The target was the fatty acid-binding protein of Lepidoglyphus destructor.

Target sequence: MANIAGQYKLDKSENFDQFLDKLGVGFLVKTAAKTVKPTLEVAVDGDTYIFRSLSTFKNTEIKFKLGEEFEEDRADGKRVKTVIVKDGDNKFVQTQYGDKEVKVVREFKGDEVEVTASVDGVTSVRPYKRA

Starting nanobody (VHH), numbered sequentially along the chain: QVQLQESGGGLVQAGGSLRLSCAASGIKVSDYYMAWYRQTPGKQRERIAIIGPNGKTEYVDSVKGRFTISRDDAKNTMYLQMNSLIPEDTAVYYCNLLGIFDINVSTFWGRGTQVTVSS

Predicted complex (target, then binder):
């Protein structure tokens, strides 16, 4: 099992506008998203995972234990209940439960983490590379 | 360190008005997308208004035409002018930066400012 801790810089972004449209974000959220190239920071503290998104505008984070429900704020402005589980050794599957179910899969592939976000049949793929 | 402090809440009769303030330090409010959120009793927090660096604004339908988000760059303060208040506007109101534009927004929130609208 590789150590996933560290920083990963956004490399590419496919279909993210379409994902945000399907999620129902407004024009200003989409505009803001186009101006940000975030860095994903991963830390592990015992059984607690910390995923941070670092940017020039604001740093955000989620802290979680696998299989335990928590609440987070979503890009559409709604607070949702979320569970994150592992699928194998290197894939984290995040399910956000709300008016729309969103699935975010993070697959750690050594020097890359591939982030796939899906809502109502629309999928965005955003690979990050180790910084 | 960025700090945001909400104020201006209180008790108001239906049909009345209130102006909320969000005083900022550690950032210039004019450089960021900033937003107002509210949490009504028994419900999850929701974003209701956004203002961007270029001054453009966006609102959810439930407050459109009644609420106005604005900022005063000299005072480094964002505002929410709330008019024609109804009991359904009763909530704790929070300000925050419109954070990361991956999937989630900041998990750190202040205590907010309570607005109570009586009939």
């Amino acid at each position: 099992m590789a150590n996933i801790a560290g920083q990963y810089k956004l490399d590419k972004s496919e279909n993210f506008d379409q994902f945000l449209d399907k999620l129902g974000v407004g024009f200003l959220v989409k505009t803001a998203a186009k101006t940000v190239k975030p860095t994903l920071e991963v830390a592990v503290d015992g059984d607690t995972y910390i995923f941070r998104s670092l940017s020039t505008f604001k740093n955000t984070e989620i802290k979680f234990k696998l299989g335990e429900e928590f609440e987070e704020d979503r890009a559409d402005g709604k607070r949702v209940k979320t569970v994150i589980v592992k699928d194998g050794d290197n894939k984290f599957v995040q399910t956000q439960y709300g008016d729309k179910e969103v699935k975010v899969v993070r697959e750690f592939k050594g020097d890359e983490v591939e982030v796939t976000a899906s809502v109502d049949g629309v999928t965005s793929v955003r690979p990050y590379k180790r910084a | 360190q960025v700090q945001l402090q909400e104020s201006g809440g209180g008790l108001v009769q239906a049909g009345g008005s209130l102006r909320l303030s969000c005083a900022a330090s550690g950032i210039k409010v004019s450089d960021y997308y900033m937003a107002w959120y509210r949490q009504t009793p028994g419900k999850q927090r929701e974003r209701i208004a956004i203002i961007g660096p270029n001054g453009k604004t966006e609102y959810v339908d439930s407050v459109k035409g009644r609420f106005t988000i604005s900022r005063d760059d000299a005072k480094n303060t964002m505002y929410l002018q709330m008019n024609s208040l109804i009991p359904e506007d009763t909530a704790v109101y929070y300000c925050n930066l419109l954070g990361i534009f991956d999937i989630n927004v900041s998990t750190f929130w202040g205590r907010g400012t309570q607005v109570t609208v009586s009939s």

All structures and binding effects described here were computed, and none was tested by experiment.

## Mutant 1: position 58

The modeled complex suggested that E to S at position 58 of the binder loosened binding. In CDR2 of the parent sequence, E58 lay against target G26 and L28 and hydrogen-bonded to the backbone of F27 and L28. Serine is probably too short to reach those groups, although the mutant could not be placed reliably enough to check. Glutamate stayed.

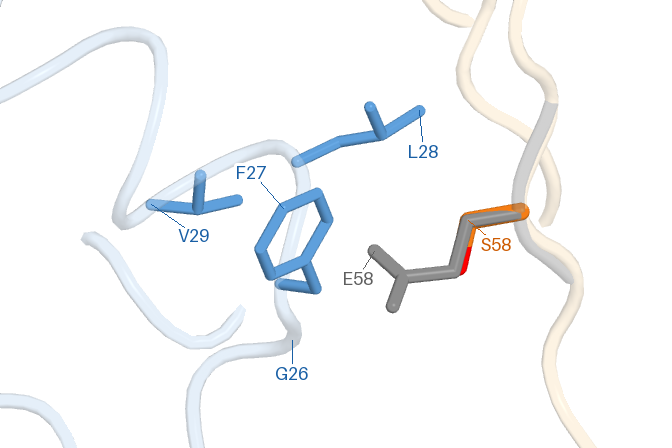
E to S at position 58, overlaid on the parent pose near target G26, F27, L28 and V29, with the old side chain gray, the new one orange and target residues blue. Each close-up shows one of several predicted models, with close polar atoms joined by dashes; the text follows the consensus of the predictions, so the two can differ.

## Mutant 2: positions 33 and 54

With Y to L at position 33 and N to G at position 54, the predicted interface became stronger. In CDR1, Y33 had rested on target L28 and A32, whereas leucine met L28 and V29, a plausible match of aliphatic side chains. Position 54 in CDR2 made no consistent contact either way.

Elsewhere, binder Y37, F101 and V105 gained contacts with target G77, S53 and A75 respectively, while binder W109 lost its hydrogen bond to target D73. Neither replacement could be credited alone, and both entered the parent sequence.

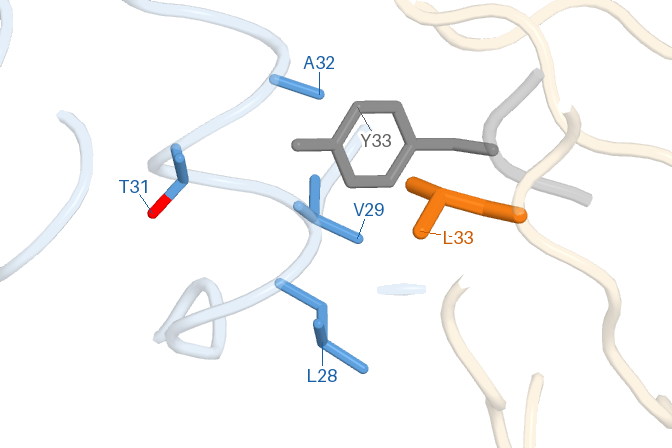
Y to L at position 33, with target L28, V29, T31 and A32.

## Mutant 3: position 58

E to L at position 58 greatly diminished predicted binding, and no dependable pose emerged. Leucine offers a nonpolar surface, but its side chain cannot accept the hydrogen bonds that glutamate took from the backbone of target F27 and L28. Those bonds may have mattered more than the packing. E58 was retained.

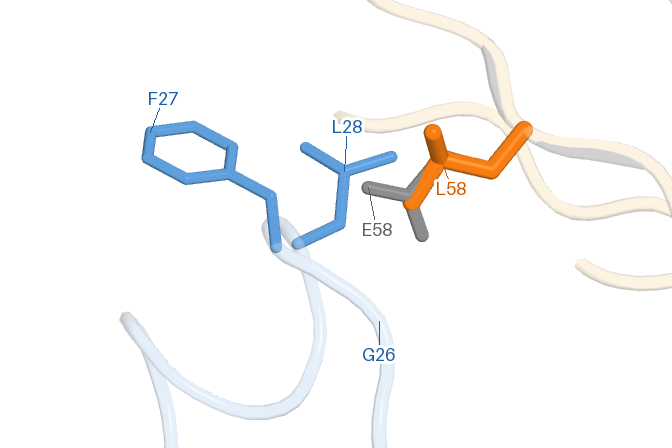
E to L at position 58, overlaid on the parent pose near target G26, F27 and L28.

## Mutant 4: position 106

Replacing S with N at position 106 left expected binding essentially untouched. This CDR3 serine had sat against target T60, while asparagine only grazed T60 and D73. Binder Y32 gained contact with target K58, perhaps offsetting the looser fit. The parent sequence kept serine.

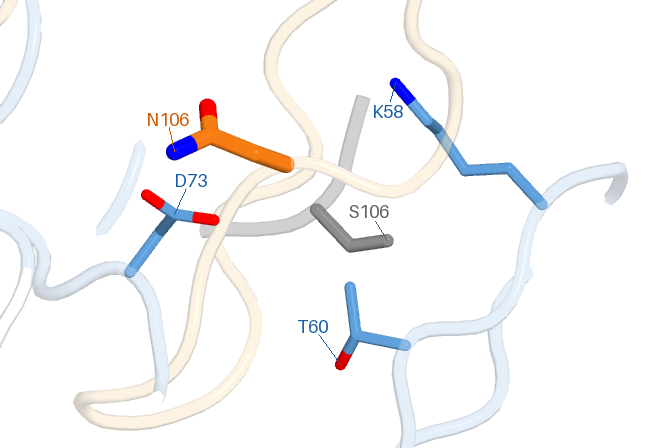
S to N at position 106, with target K58, T60 and D73.

## Mutant 5: position 108

Predicted affinity was about the same with F to M at position 108. In CDR3, phenylalanine had only brushed target K58, and the more flexible methionine settled against it. The closer contact brought no evident benefit, so it was not adopted.

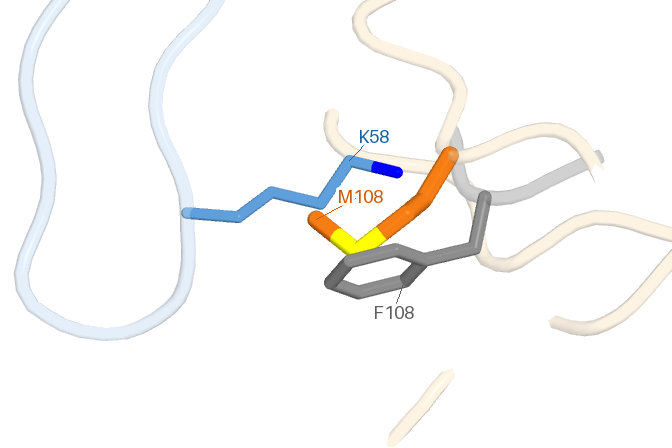
F to M at position 108, with target K58.

## Mutant 6: position 106

The computed verdict on S to Y at position 106 was little change in binding. Tyrosine leaned on target K58 instead of T60. Binder R47 gained a hydrogen bond to the target V25 backbone, N104 gained one to S53, and T107 met D73. However, binder Q44 lost target E71 and R79, and R45 lost its salt bridge to D73. These shifts may have canceled out, and serine remained.

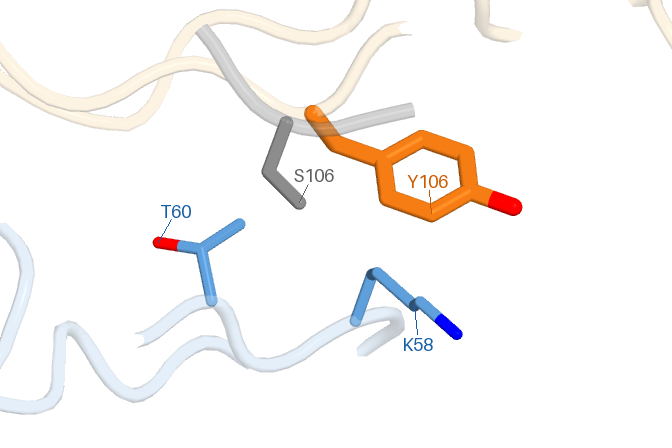
S to Y at position 106, with target K58 and T60.

## Mutant 7: position 106

Modeling suggested that S to T at position 106 did not appreciably change binding. Threonine, which adds a methyl group to serine, only skimmed target N59 and T60. Binder D31 and Y32 picked up target K58, and R47 bonded to the V25 backbone, but binder L33 lost target L28 and Q44 lost E71 and R79. The parent sequence stood.

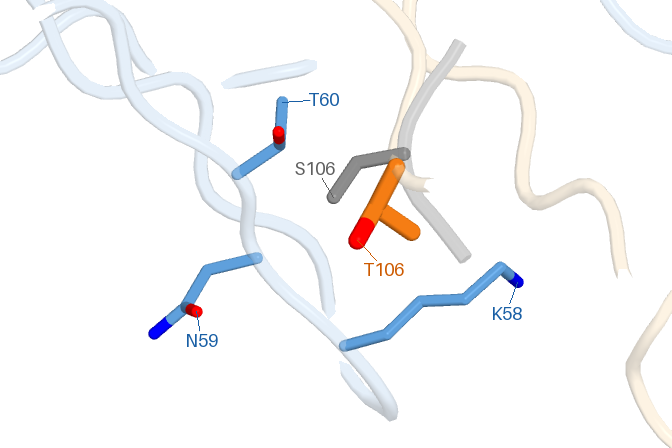
S to T at position 106, with target K58, N59 and T60.

## Mutant 8: position 33

Under L to V at position 33, the modeled interface became far weaker. Leucine had nestled against target L28 and V29, but valine made only glancing contact with L28 and A32. Binder R45 also lost its packing against target R79, as did E58 against F27. Since tyrosine and leucine both reached this patch, valine was probably too short despite being hydrophobic. Leucine stayed.

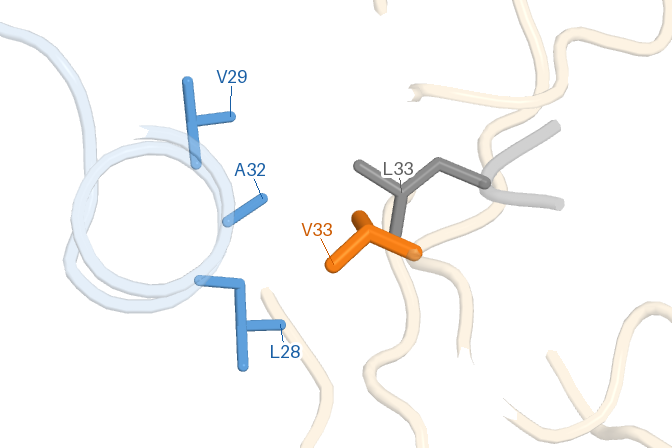
L to V at position 33, with target L28, V29 and A32.

## Mutant 9: position 51

Predicted binding was largely unaffected by I to T at position 51. Both residues at this CDR2 position lay at the fringe of target L28, so making it polar apparently cost little. Binder I50 lost contact with L28, while Y32 gained target K58. The replacement was not kept.

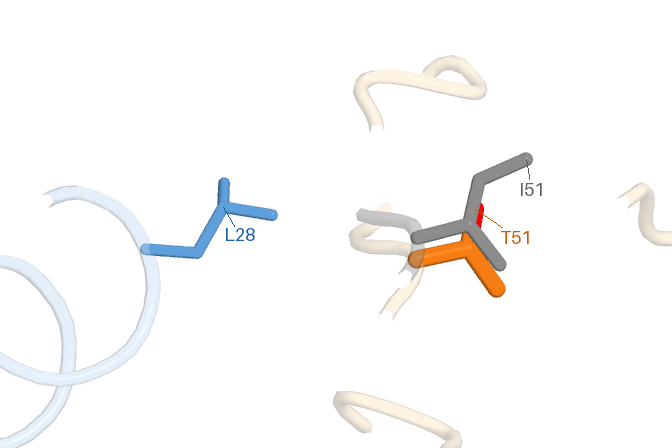
I to T at position 51, with target L28.

## Mutant 10: position 105

Changing V to A at position 105 left expected binding about where it was. This CDR3 valine had covered target D73, R74 and A75 and shared a backbone hydrogen bond with D73, whereas alanine contacted T60. Binder F101 lost target S53, and I103 lost a backbone bond with A75. The contacts did not explain why these losses were tolerated. Valine was retained.

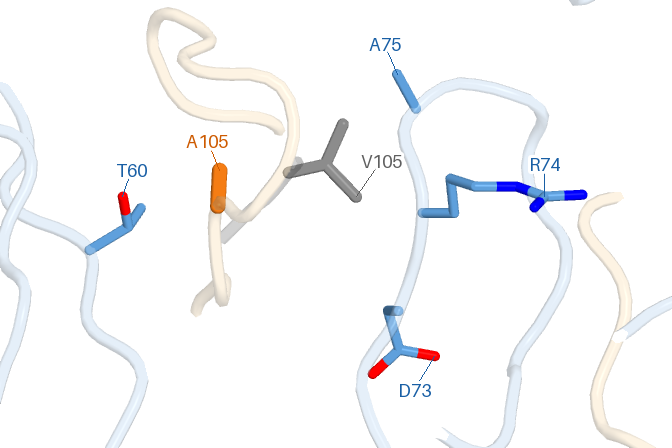
V to A at position 105, with target T60, D73, R74 and A75.

## Mutant 11: position 102

Predicted affinity improved with D to G at position 102. The CDR3 aspartate had formed a salt bridge with target R126 and a hydrogen bond with Y128. Glycine gave up both and lay only lightly against F16, A33, V36 and R126.

Binder F101 gained target N59, N104 bonded to S53, and R47 bonded to the V25 backbone, while Q44 lost E71 and R79 and R45 lost its salt bridge to D73. Glycine may have let the loop settle better, or spared it the cost of burying a charge near nonpolar residues. This mutant became the parent sequence.

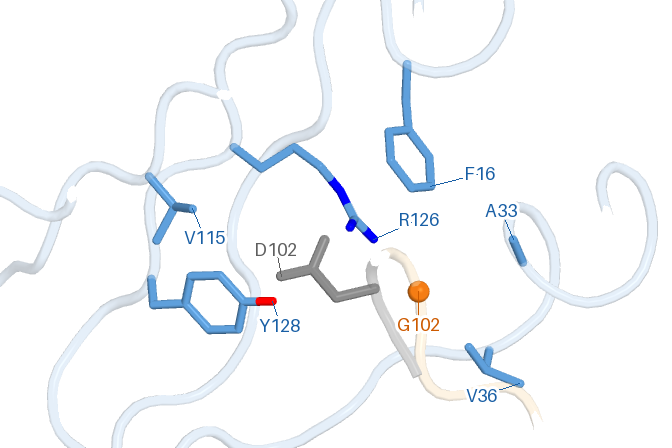
D to G at position 102, with target F16, A33, V36, V115, R126 and Y128.

## Mutant 12: position 106

For S to L at position 106, the computed verdict was improved binding. Serine now only grazed target N59 and T60, and leucine made firm contact with T60. Binder I100 also gained target V29, and F101 gained P38. A nonpolar side chain of this size may have seated CDR3 better. Asparagine, tyrosine and threonine had not helped, though they were tried before G102 was present. Leucine was carried forward.

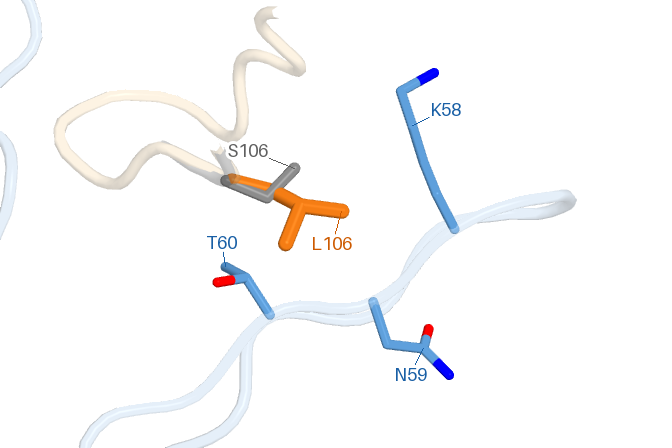
S to L at position 106, with target K58, N59 and T60.

## Mutant 13: positions 50 and 104

The models suggested that I to F at position 50, together with N to G at position 104, loosened binding sharply. I50 in CDR2 had lightly touched target L28 and V29, and N104 in CDR3 had hydrogen-bonded to S53. The mutant had no trustworthy pose. Crowding by phenylalanine, loss of the hydrogen bond, or both could have been responsible. Neither replacement was kept.

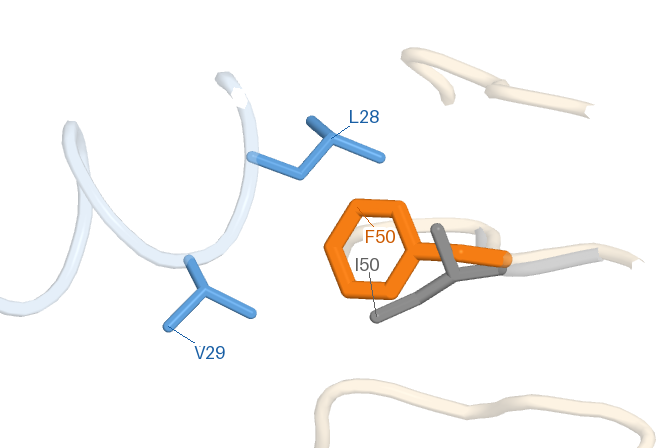
I to F at position 50, overlaid on the parent pose near target L28 and V29.

## Mutant 14: position 107

With T to H at position 107, the predicted interface became weaker. This CDR3 threonine had both touched and hydrogen-bonded to target D73, and histidine kept only the touch. Binder R47 lost its bond to the target A75 backbone, I100 lost V29, and the V105 backbone lost its bond to T60. A small hydroxyl-bearing side chain probably suited the carboxylate better than a ring did. Threonine stayed.

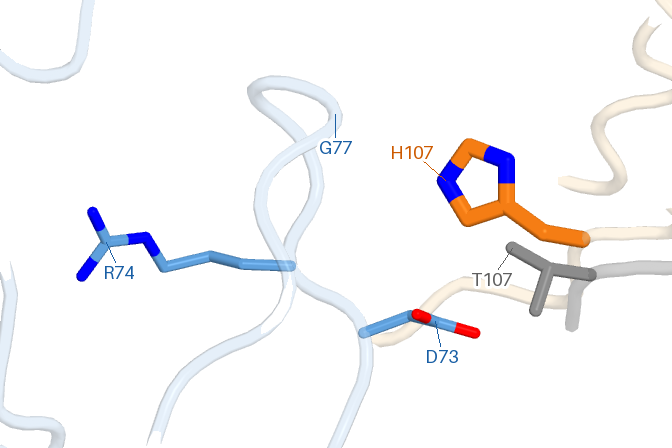
T to H at position 107, with target D73, R74 and G77.

## Mutant 15: position 103

Modeled binding was greatly diminished by I to Q at position 103, and the complex could not be placed with confidence. The CDR3 isoleucine had lain against target F16 and V104. An amide in those nonpolar surroundings would likely shed water without finding hydrogen-bond partners. Isoleucine remained.

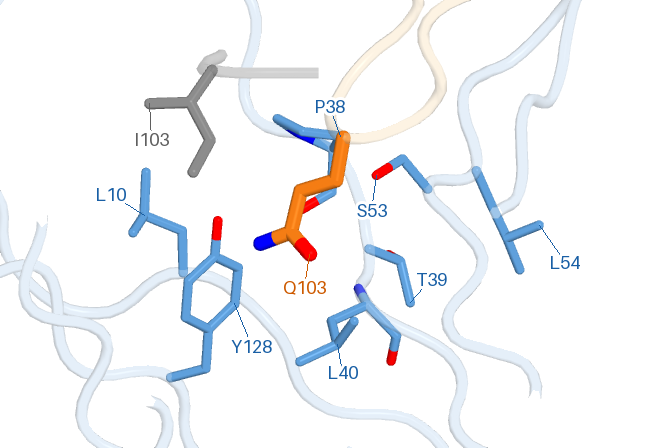
I to Q at position 103, overlaid on the parent pose near target L10, P38, T39, L40, S53, L54 and Y128.

## Mutant 16: position 58

Replacing E with F at position 58 severely compromised expected binding and left no reliable pose. Like leucine, phenylalanine could not reproduce glutamate's hydrogen bonds to the backbone of target F27 and L28. Taken with serine, these results suggested a need for both reach and a hydrogen-bond acceptor. E58 was kept.

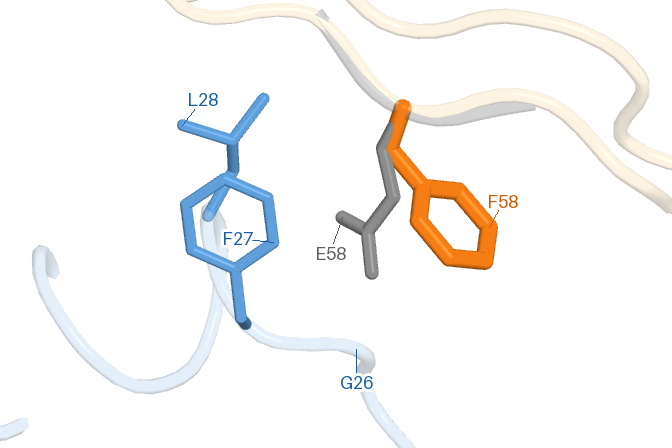
E to F at position 58, overlaid on the parent pose near target G26, F27 and L28.

## Mutant 17: position 101

Predicted affinity fell with F to Y at position 101. In CDR3, phenylalanine had fitted among target P38, S53, S55, K58, N59 and T60. Tyrosine lost S53 and N59 and gained no hydrogen bond, suggesting that its hydroxyl displaced the ring from a snug site. The replacement was dropped.

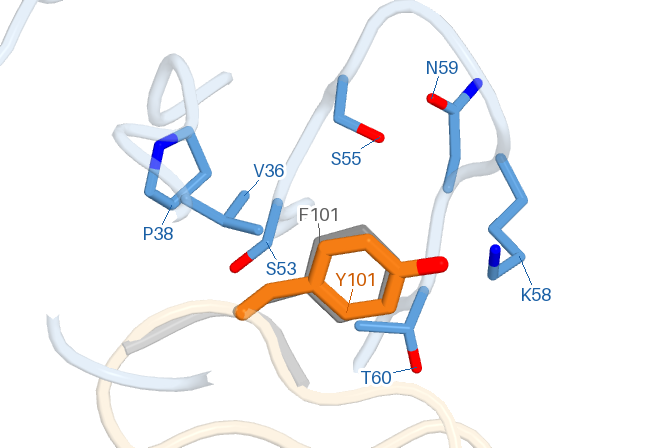
F to Y at position 101, with target V36, P38, S53, S55, K58, N59 and T60.

## Mutant 18: position 99

The computed verdict on G to N at position 99 was reduced binding. The CDR3 glycine had been in slight contact with target K58, and asparagine pressed against it. Binder D31 gained a salt bridge with K58, but L33 lost target L28. The added side chain may have shifted the loops at the expense of hydrophobic packing. Glycine stayed.

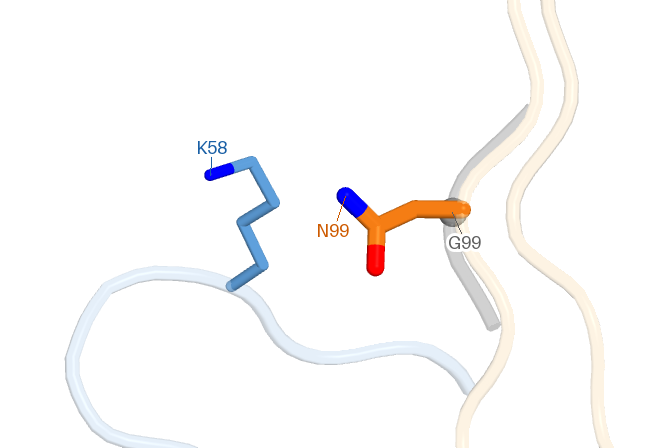
G to N at position 99, with target K58.

## What the predictions favored

The best design was mutant 12, with far better predicted binding than the start and a confidently modeled interface. It carried Y to L at position 33, N to G at position 54, D to G at position 102 and S to L at position 106.

Final sequence: QVQLQESGGGLVQAGGSLRLSCAASGIKVSDYLMAWYRQTPGKQRERIAIIGPGGKTEYVDSVKGRFTISRDDAKNTMYLQMNSLIPEDTAVYYCNLLGIFGINVLTFWGRGTQVTVSS

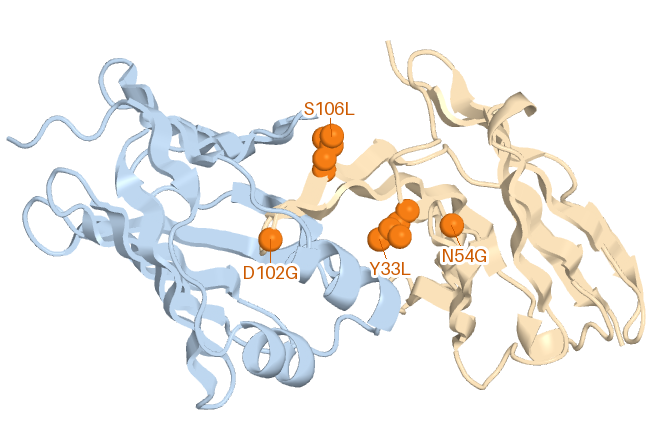
The whole final complex, with the target pale blue, the binder pale orange and side chains that differ from the start as orange spheres.

Around target G26 to V29, the predictions favored glutamate at binder position 58 to accept backbone hydrogen bonds, and leucine at 33 to reach L28 and V29. In CDR3, they favored phenylalanine at 101 between target P38 and T60, hydrophobic isoleucine at 103 against F16 and V104, leucine at 106 against T60, and threonine at 107 bonding to D73. Glycine was preferred at 99 and 102, while positions 51, 105 and 108 tolerated the replacements tried.

The predictions argued against short or nonpolar residues at 58, valine at 33, asparagine at 99, tyrosine at 101, glutamine at 103, histidine at 107, and phenylalanine at 50 combined with glycine at 104. Salt bridges were no guarantee of better predicted binding, which seemed to depend more on close nonpolar fit and well-placed hydrogen bonds.